User: A phenylalanine sits on a strand amid the hydrophobic residues of this site on my target, a Cupin 2 conserved barrel domain-containing protein from Amycolatopsis.

The target sequence: MDTTTTPLPSAGGNLADEDETLTPILRTGIVPTRALSGGRMHLHGATTLAPQRHDTTETAIAIISGHLAVLSGNAMQPFHPQAGDMIYIPVTLPYAVVNLSNNASVLALIFRTDPGFNTDVHRMPELDPAARDQIPDLRRAHHKALLTRRNGHAHRP

The starting 79-residue minibinder: GYRVTVEELNVDDEDGRPAYLFRPEPDDDDDDDERESAARARRRARVVLSLLSGIDERDYRYILRMIERELRRHRRRRR

In silico complex, binder last:
Amino acid sequence: MDTTTTPLPSAGGNLADEDETLTPILRTGIVPTRALSGGRMHLHGATTLAPQRHDTTETAIAIISGHLAVLSGNAMQPFHPQAGDMIYIPVTLPYAVVNLSNNASVLALIFRTDPGFNTDVHRMPELDPAARDQIPDLRRAHHKALLTRRNGHAHRP
Amino acid sequence: GYRVTVEELNVDDEDGRPAYLFRPEPDDDDDDDERESAARARRRARVVLSLLSGIDERDYRYILRMIERELRRHRRRRR
């Protein structure tokens, strides 16, 4: 394999809407919940859940597996949760979720105070450029970190 | 209860409502016992219950069942 470098996503990136990446599991109509809903987030390689917000809905995200960055606020500022972490996103805060891997999925569970699950989802396309413009650098930094770990482990196997 | 690391994540937002990242302390991560895995699922469900407004102990059961089922689903998909 002559390339260990993953090609950078193009300027068009893989921004996806939540109906492409989230599957409701708990919601009004499936279980008799009054305030709670829940769903599965599955981001295929190179996919990003596009910036969005909720006007009255709180969100908790439990990370199960994968390599990701979450972009938050109007500045789309990144942070890097790992498996086992829980993220709280308050009402009105914009967020996006970036899969840093080209071929591994991100799996997470999302819980919301919207009993219908997706009745309070507002895309924020005005933040798409801020999210998209960061993705190549975020993915490059992730790939570089992987190479450093592999080089650090080269004397073991 | 257990301790978590909390990070405030949206200092650039002029409205000032933060996101938080909660990372559980690694006090039983070595334990692959099914009882301890169930204990971890219960702790996760309690954290969700504590974070979200207006949900209660009935919702805890739904949260716990969902977490358990999805973790089993994930383990089956691994190769």
């Amino acid at each position: 394999m002559d390339t260990t470098t993953t090609p950078l996503p193009s300027a068009g990136g893989n921004l996806a809407d939540e109906d492409e990446t989230l599957t409701p599991i708990l919601r009004t109509g499936i279980v008799p919940t009054r305030a709670l809903s829940g769903g599965r987030m599955h981001l295929h390689g190179a996919t990003t859940l596009a910036p969005q917000r909720h006007d009255t809905t709180e969100t908790a995200i439990a990370i199960i597996s994968g390599h990701l960055a979450v972009l938050s606020g109007n500045a789309m500022q990144p942070f890097h949760p790992q498996a086992g972490d829980m993220i709280y996103i308050p009402v009105t805060l914009p967020y996006a979720v970036v899969n840093l891997s080209n071929n591994a999925s991100v799996l997470a569970l999302i819980f919301r105070t919207d009993p219908g699950f997706n009745t309070d989802v507002h895309r924020m396309p005005e933040l798409d450029p801020a999210a998209r413009d960061q993705i190549p650098d975020l993915r490059r930094a992730h790939h570089k970190a992987l190479l450093t770990r592999r080089n650090g482990h080269a004397h073991r196997p | 209860g257990y301790r978590v690391t909390v990070e405030e994540l949206n200092v650039d937002d002029e409205d000032g409502r933060p996101a938080y990242l909660f990372r559980p302390e690694p006090d039983d991560d070595d334990d692959d016992d099914e009882r301890e895995s169930a204990a971890r699922a219960r702790r996760r469900a309690r954290v969700v219950l504590s974070l979200l407004s207006g949900i209660d102990e009935r919702d805890y059961r739904y949260i716990l069942r969902m977490i358990e089922r999805e973790l089993r689903r994930h383990r089956r998909r691994r190769r």

How do they meet?

Reply: That phenylalanine, target F111, touches both binder helices and the loop between them. Nearby, the binder's second strand pairs with the target strand carrying M86 and Y88. These structures are computed, and every binding outcome is a prediction drawn from them rather than a measurement.

User: Can I order binder mutations R58→T + Y62→W + E70→F without worrying about losing binding?

Reply: No, predicted binding drops sharply. In the starting second helix, R58 sits near the like-charged target R34, Y62 touches target L26, V31 and P32, and E70 forms a salt bridge with target R40. Losing that bridge may hurt, but the mutant cannot be placed reliably, so the cause is uncertain. The starting design stays.

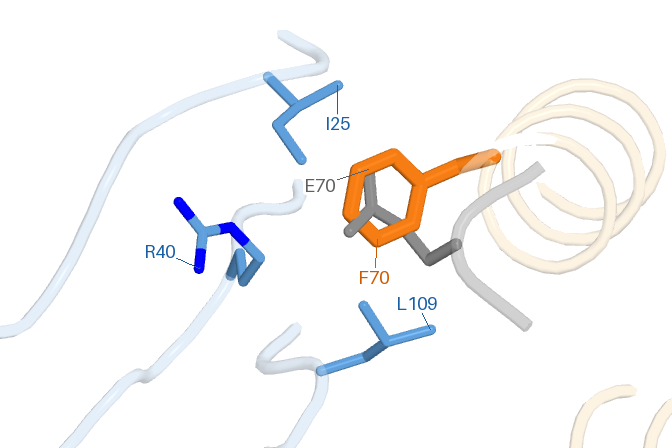
Binder E70→F beside target I25, R40 and L109, with the old side chain gray, the new one orange and target residues blue. Throughout, dashed lines are the polar contacts of just the one model drawn; the text counts only contacts that most of the models share.

User: Could D12→Q + R44→M weaken the interaction with the target?

Reply: Unlikely; the pair is predicted to strengthen it. Binder loop position 12 only grazes the target before and after. In the first helix, R44 rests on target M86, whereas methionine lightly brushes target A62, I64, M86 and L109. Removing a charge beside that greasy patch may help, though neither mutation is tested alone. Both carry forward in the best design so far.

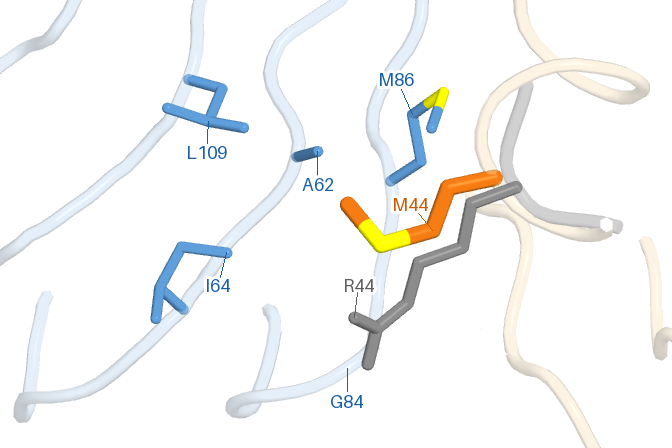
Binder R44→M near target A62, I64, M86 and L109.

User: In the model, does N10→G + L21→H + D29→P tighten or loosen the complex?

Reply: It loosens the modelled complex. On the binder strand, H21 keeps leucine's contacts with target P81 and D85, reaches I87 and hydrogen-bonds to D85. Binder loop positions 10 and 29 make little or no contact, so their effect, if any, may be on backbone shape. The mutations are dropped.

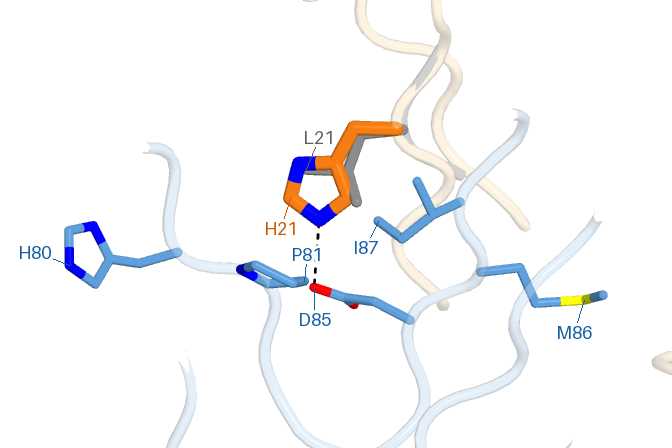
Binder L21→H beside target P81, D85 and I87.

User: Can I order L21→H + M66→A without losing binding?

Reply: No, binding is expected to fall steeply, and no reliable arrangement emerges. Binder M66 reaches from the second helix across target I25, L26, G38, G39, L109 and F111. Alanine would plausibly leave a cavity there, although this step doesn't separate the mutations. Neither is kept.

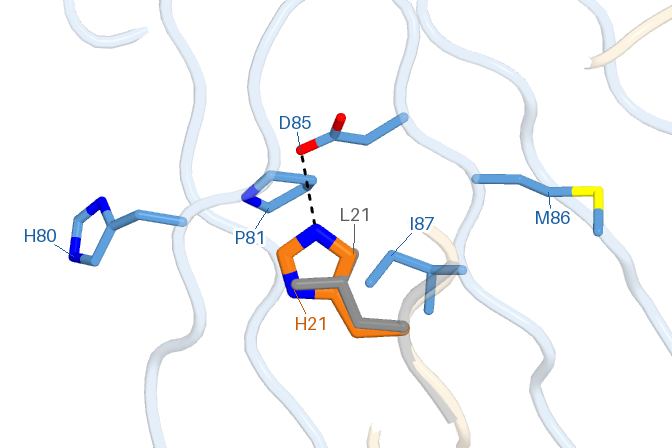
Binder L21→H with target H80, P81, D85, M86 and I87.

User: Could V11→I + R17→H weaken the interaction?

Reply: Yes, the prediction is weaker binding. In the binder loop, position 11 keeps target S72 and F79 but trades L93 for Q77, while position 17 still touches target P90. Binder L9 loses target I87, and binder D13 loses P90, suggesting a less snug loop. The design stays as it is.

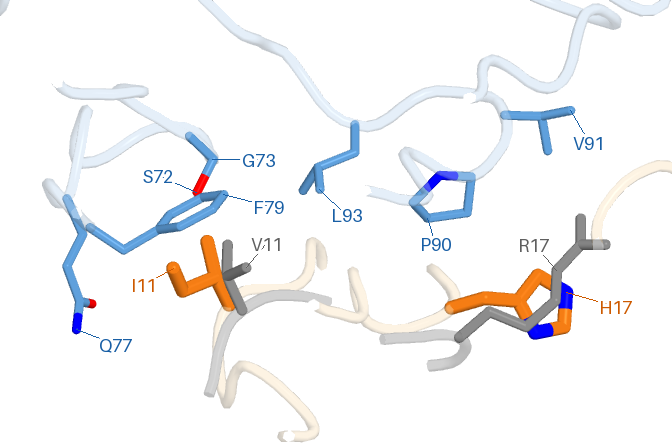
Binder V11→I + R17→H near target S72, Q77, F79, P90 and L93.

User: Does V48→I + H74→N tighten or loosen the modelled complex?

Reply: Neither; predicted binding is about the same. Isoleucine in the first helix touches target M86 and F111, as valine does. Asparagine in the second keeps target I64 but loses L107. The hydrophobic contacts largely survive, which may explain the tie. The pair isn't adopted.

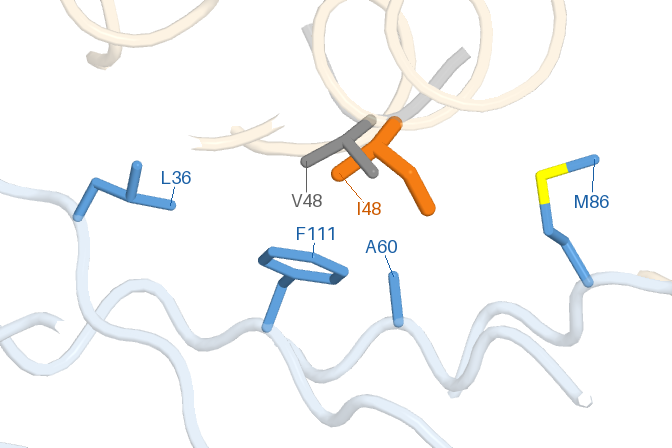
Binder V48→I among target L36, A60, M86 and F111.

User: Can I order V11→S + F22→Y without worrying about binding?

Reply: No, predicted binding drops. Serine gives up valine's contacts with target S72, F79 and L93. Tyrosine preserves the binder strand's backbone hydrogen bond to target M86 but no longer nestles against that residue. Both mutations add polarity where greasy contact seems useful, and both are discarded.

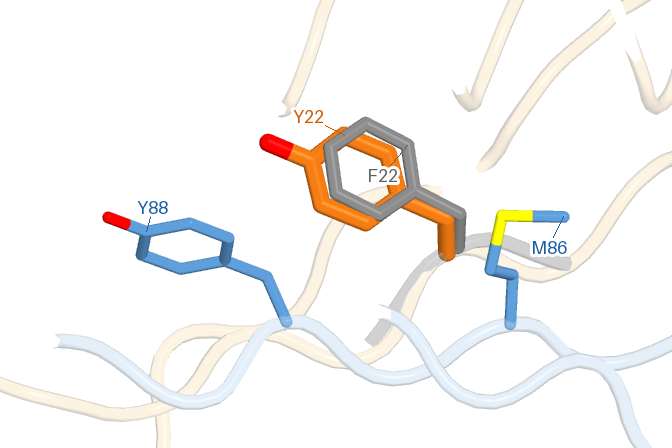
Binder F22→Y beside target M86 and Y88.

User: Could E70→I + L71→F weaken the interaction?

Reply: Yes, it is expected to. In the second helix, F71 touches target I64 just as leucine does. Binder I70 keeps target L109 but loses I25 and the salt bridge to R40. That missing charge pair is a plausible cause, and neither mutation carries forward.

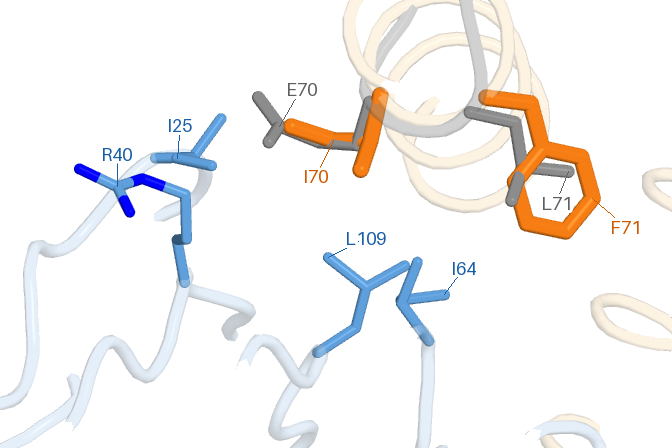
Binder E70→I + L71→F near target I25, R40, I64 and L109.

User: In the model, does D13→E + E14→K + R23→F tighten or loosen the complex?

Reply: It loosens the computed complex. Binder loop position 13 loses target P90 and L93. Binder K14 touches target Y88 in place of a salt bridge to R53, and on the binder strand F23 meets target G84 and M86 in place of one to D85. The new contacts apparently don't repay the losses, so the set is dropped.

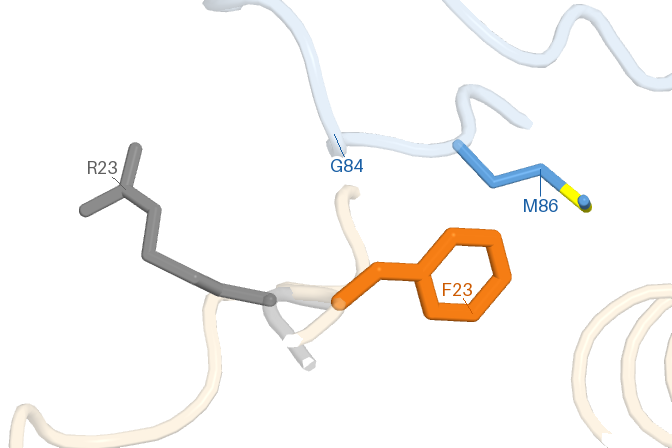
Binder R23→F near target G84 and M86, with the old binder laid onto the new pose.

User: Can I order L52→Y + I63→M without losing binding?

Reply: Yes, predicted binding holds steady. Between the helices, tyrosine adds hydrogen bonds to the backbone of target E58, A60 and F111, but binder S53 loses its own bonds to E58, perhaps cancelling the gain. In the second helix, M63 touches target L36 and F111 like isoleucine. The best design so far is unchanged.

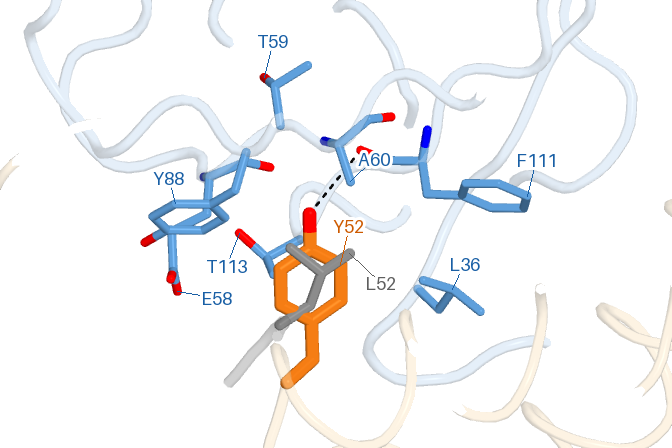
Binder L52→Y among target L36, E58, A60, Y88, F111 and T113.

User: Could P24→L + V48→I + L52→M weaken the interaction?

Reply: Unlikely; the model predicts a stronger one. Binder L24 forms a backbone hydrogen bond with target G84, which proline only touches. Leucine has the amide hydrogen that proline lacks, plausibly extending the strand pairing. Binder I48 keeps target M86 and F111, while flexible M52 trades target Y88 for T59 and R112. The binder's own R40 also gains a hydrogen bond to the backbone of target I63. No single mutation can take the credit, and all three join the best design so far.

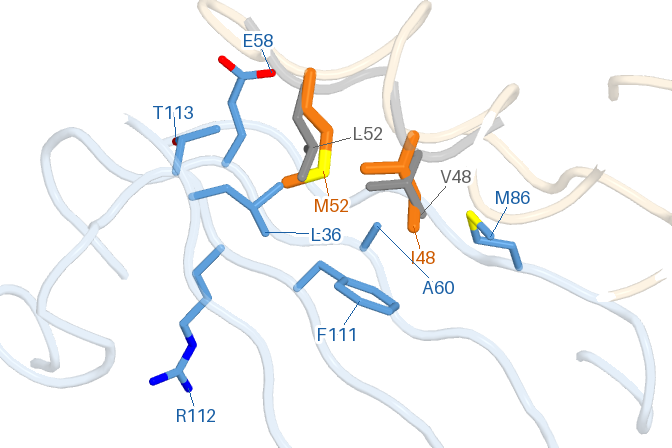
Binder L52→M + V48→I near target E58, A60, M86, F111, R112 and T113.

User: Does L51→N + D59→E tighten or loosen the modelled complex?

Reply: Neither; computed binding is similar. In the first helix, asparagine only skims target Y88, where leucine sits against it. In the second, glutamate keeps aspartate's hydrogen bonds to the backbone of target R34 and A35 and adds one to T33. Gains and losses may balance, and the pair isn't kept.

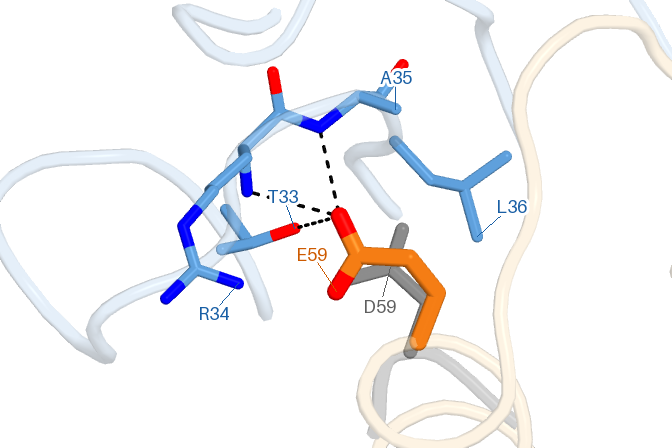
Binder D59→E beside target T33, R34, A35 and L36.

User: Can I order L21→H + L51→N + Y62→L without worrying about binding?

Reply: Yes, binding is expected to hold. Binder H21 adds a hydrogen bond to target D85, N51 eases away from target Y88, and L62 keeps target V31 and T33 while losing L26 and P32. Binder L24 also loses its bond to target G84. The combination seems tolerated but isn't adopted.

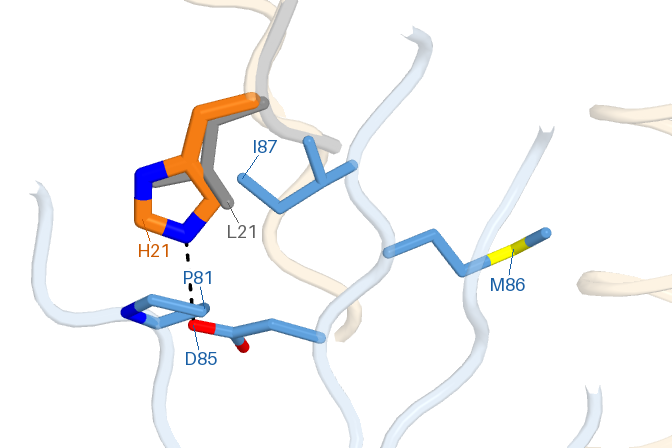
Binder L21→H near target P81, D85, M86 and I87.

User: Could L9→I + I63→A + H74→N weaken the interaction?

Reply: Yes, severely in the prediction, with no dependable pose to inspect. Beforehand, binder L9 touches target F79 and I87, and binder I63 covers target L36 and F111. Since H74→N is tolerated in an earlier pair, suspicion falls on shrinking position 63 or reshaping loop position 9. None is kept.

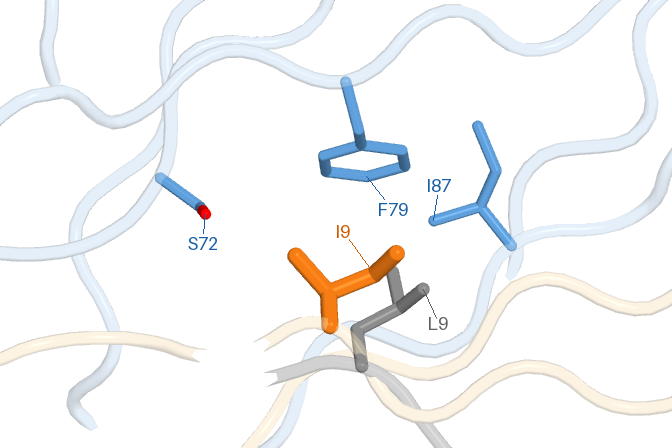
Binder L9→I beside target S72, F79 and I87.

User: In the model, does D13→Y + L21→Y + R40→Q tighten or loosen the complex?

Reply: It loosens the modelled complex greatly. Binder Y13 gains target S72, L93 and a hydrogen bond to the Y88 backbone, but binder V11 loses S72 and L93, as though displaced. Binder Y21 trades target P81 for I87, and Q40 loses the first helix's bond to target I63. The bulky rings may disturb the existing fit. The set is discarded.

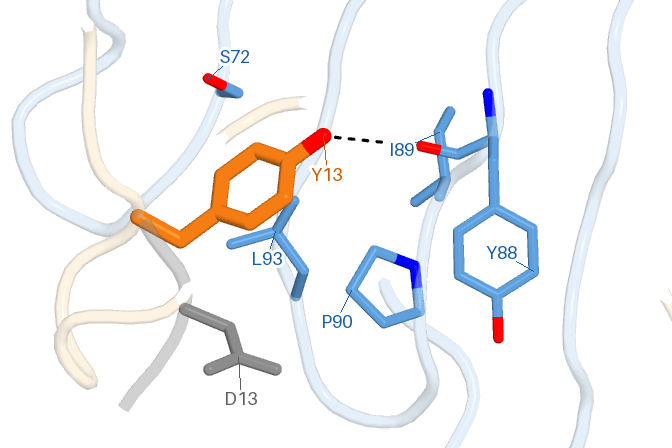
Binder D13→Y near target S72, Y88, P90 and L93, with the old binder laid onto the new pose.

User: Can I order P18→V + R40→P + L51→F without losing binding?

Reply: No, predicted binding falls sharply. Binder loop position 18 remains marginal, P40 loses the bond to target I63, and F51 only brushes target Y88 despite being larger than leucine. Proline may also distort the first helix, since it cannot donate a backbone hydrogen bond. Nothing carries forward.

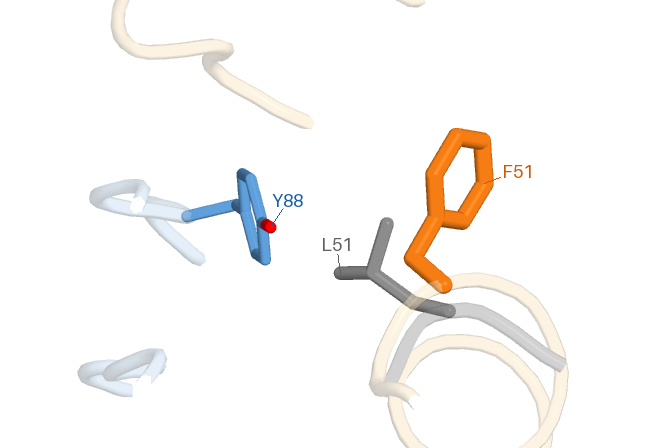
Binder L51→F beside target Y88.

User: Could L9→A + S53→Y weaken the interaction?

Reply: Yes, a large loss is predicted. Binder A9 keeps target F79 but no longer reaches I87. Between the helices, Y53 retains the backbone hydrogen bond to target E58 but loses the one from serine's side chain. Both loops may be less well anchored, and the pair is dropped.

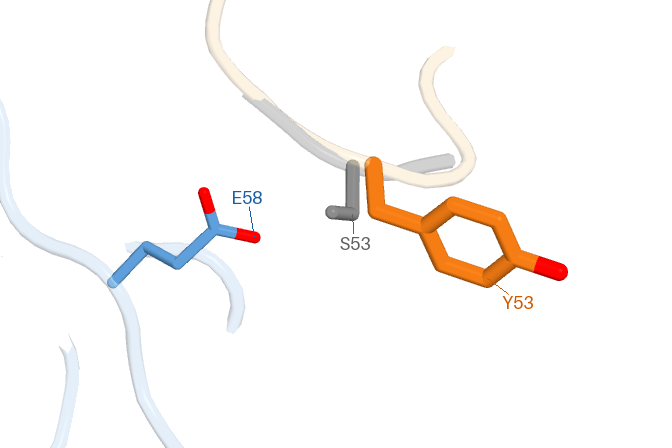
Binder S53→Y beside target E58.

User: Does Y20→V + G54→S + E70→K tighten or loosen the modelled complex?

Reply: It loosens it greatly in the model, leaving the binder's placement uncertain. Binder Y20 pairs with and leans on target Y88, while loop residue G54 just grazes target A35. Valine removes the ring, and lysine puts a positive charge where glutamate pairs with target R40. Either could hurt, as could losing glycine's flexibility. None is kept.

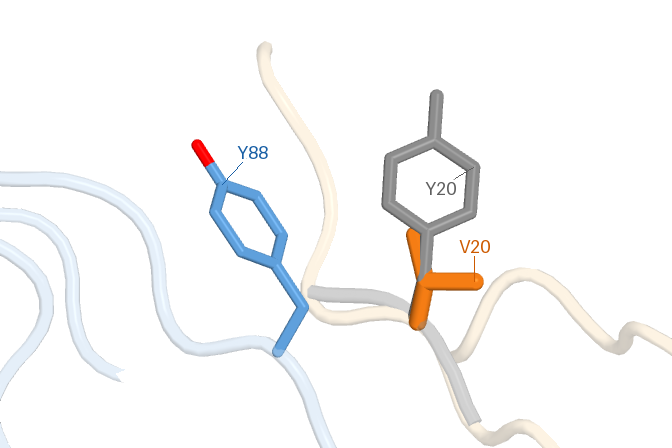
Binder Y20→V beside target Y88.

User: Can I order L21→H + L51→N without worrying about binding?

Reply: Yes, predicted binding stays level. Histidine again adds target I87 and a hydrogen bond to D85, while asparagine gives up most contact with target Y88. The pair isn't adopted, but it suggests that the earlier losses involving L21→H owe more to its companions, including M66→A.

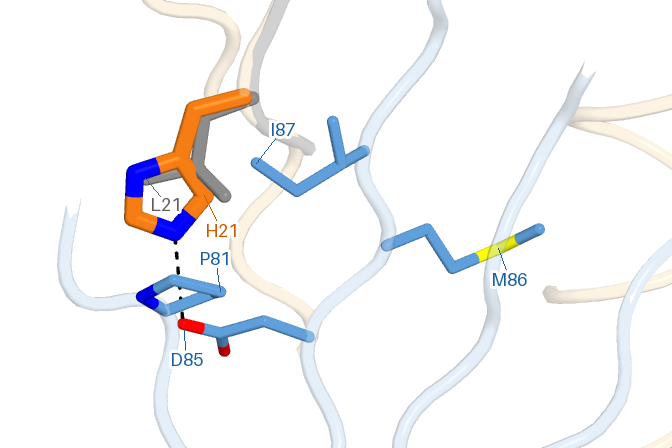
Binder L21→H alongside target P81, D85, M86 and I87.

User: Which design is best overall?

Reply: The one carrying D12→Q + P24→L + R44→M + V48→I + L52→M. It is predicted to bind better than the start, with a confidently modelled interface.

Its sequence: GYRVTVEELNVQDEDGRPAYLFRLEPDDDDDDDERESAARARRMARVILSLMSGIDERDYRYILRMIERELRRHRRRRR

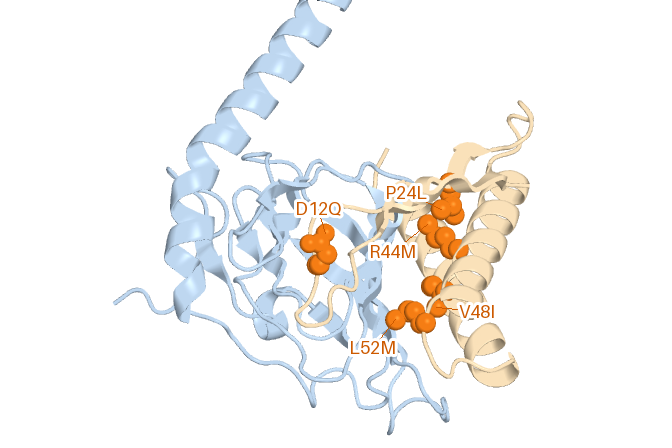
The whole final complex, with the target pale blue, the binder pale orange and side chains that differ from the start as orange spheres.

User: What does this target want from a binder?

Reply: The predictions favor hydrophobic cover over target M86, L109 and F111, supplied by binder M44, I48, M52, I63, M66 and I67. They also favor a strand whose positions 20, 22 and 24 pair with target Y88, M86 and G84, with leucine rather than proline at 24, and greasy binder L9 and V11 against target F79.

Around that core, the favored design pairs binder E14, R23, D56 and E70 with target R53, D85, R34 and R40 respectively, and small, polar binder S53 with target E58. Binder positions 21, 51, 59, 62 and 74 accept some substitutions without predicted gain.

Because the mutations come in groups, individual blame is an inference. Still, the predictions favor avoiding alanine at binder positions 9, 63 and 66, proline within the first helix, tyrosine at 13 or 53, and the removal or reversal of charges that form salt bridges.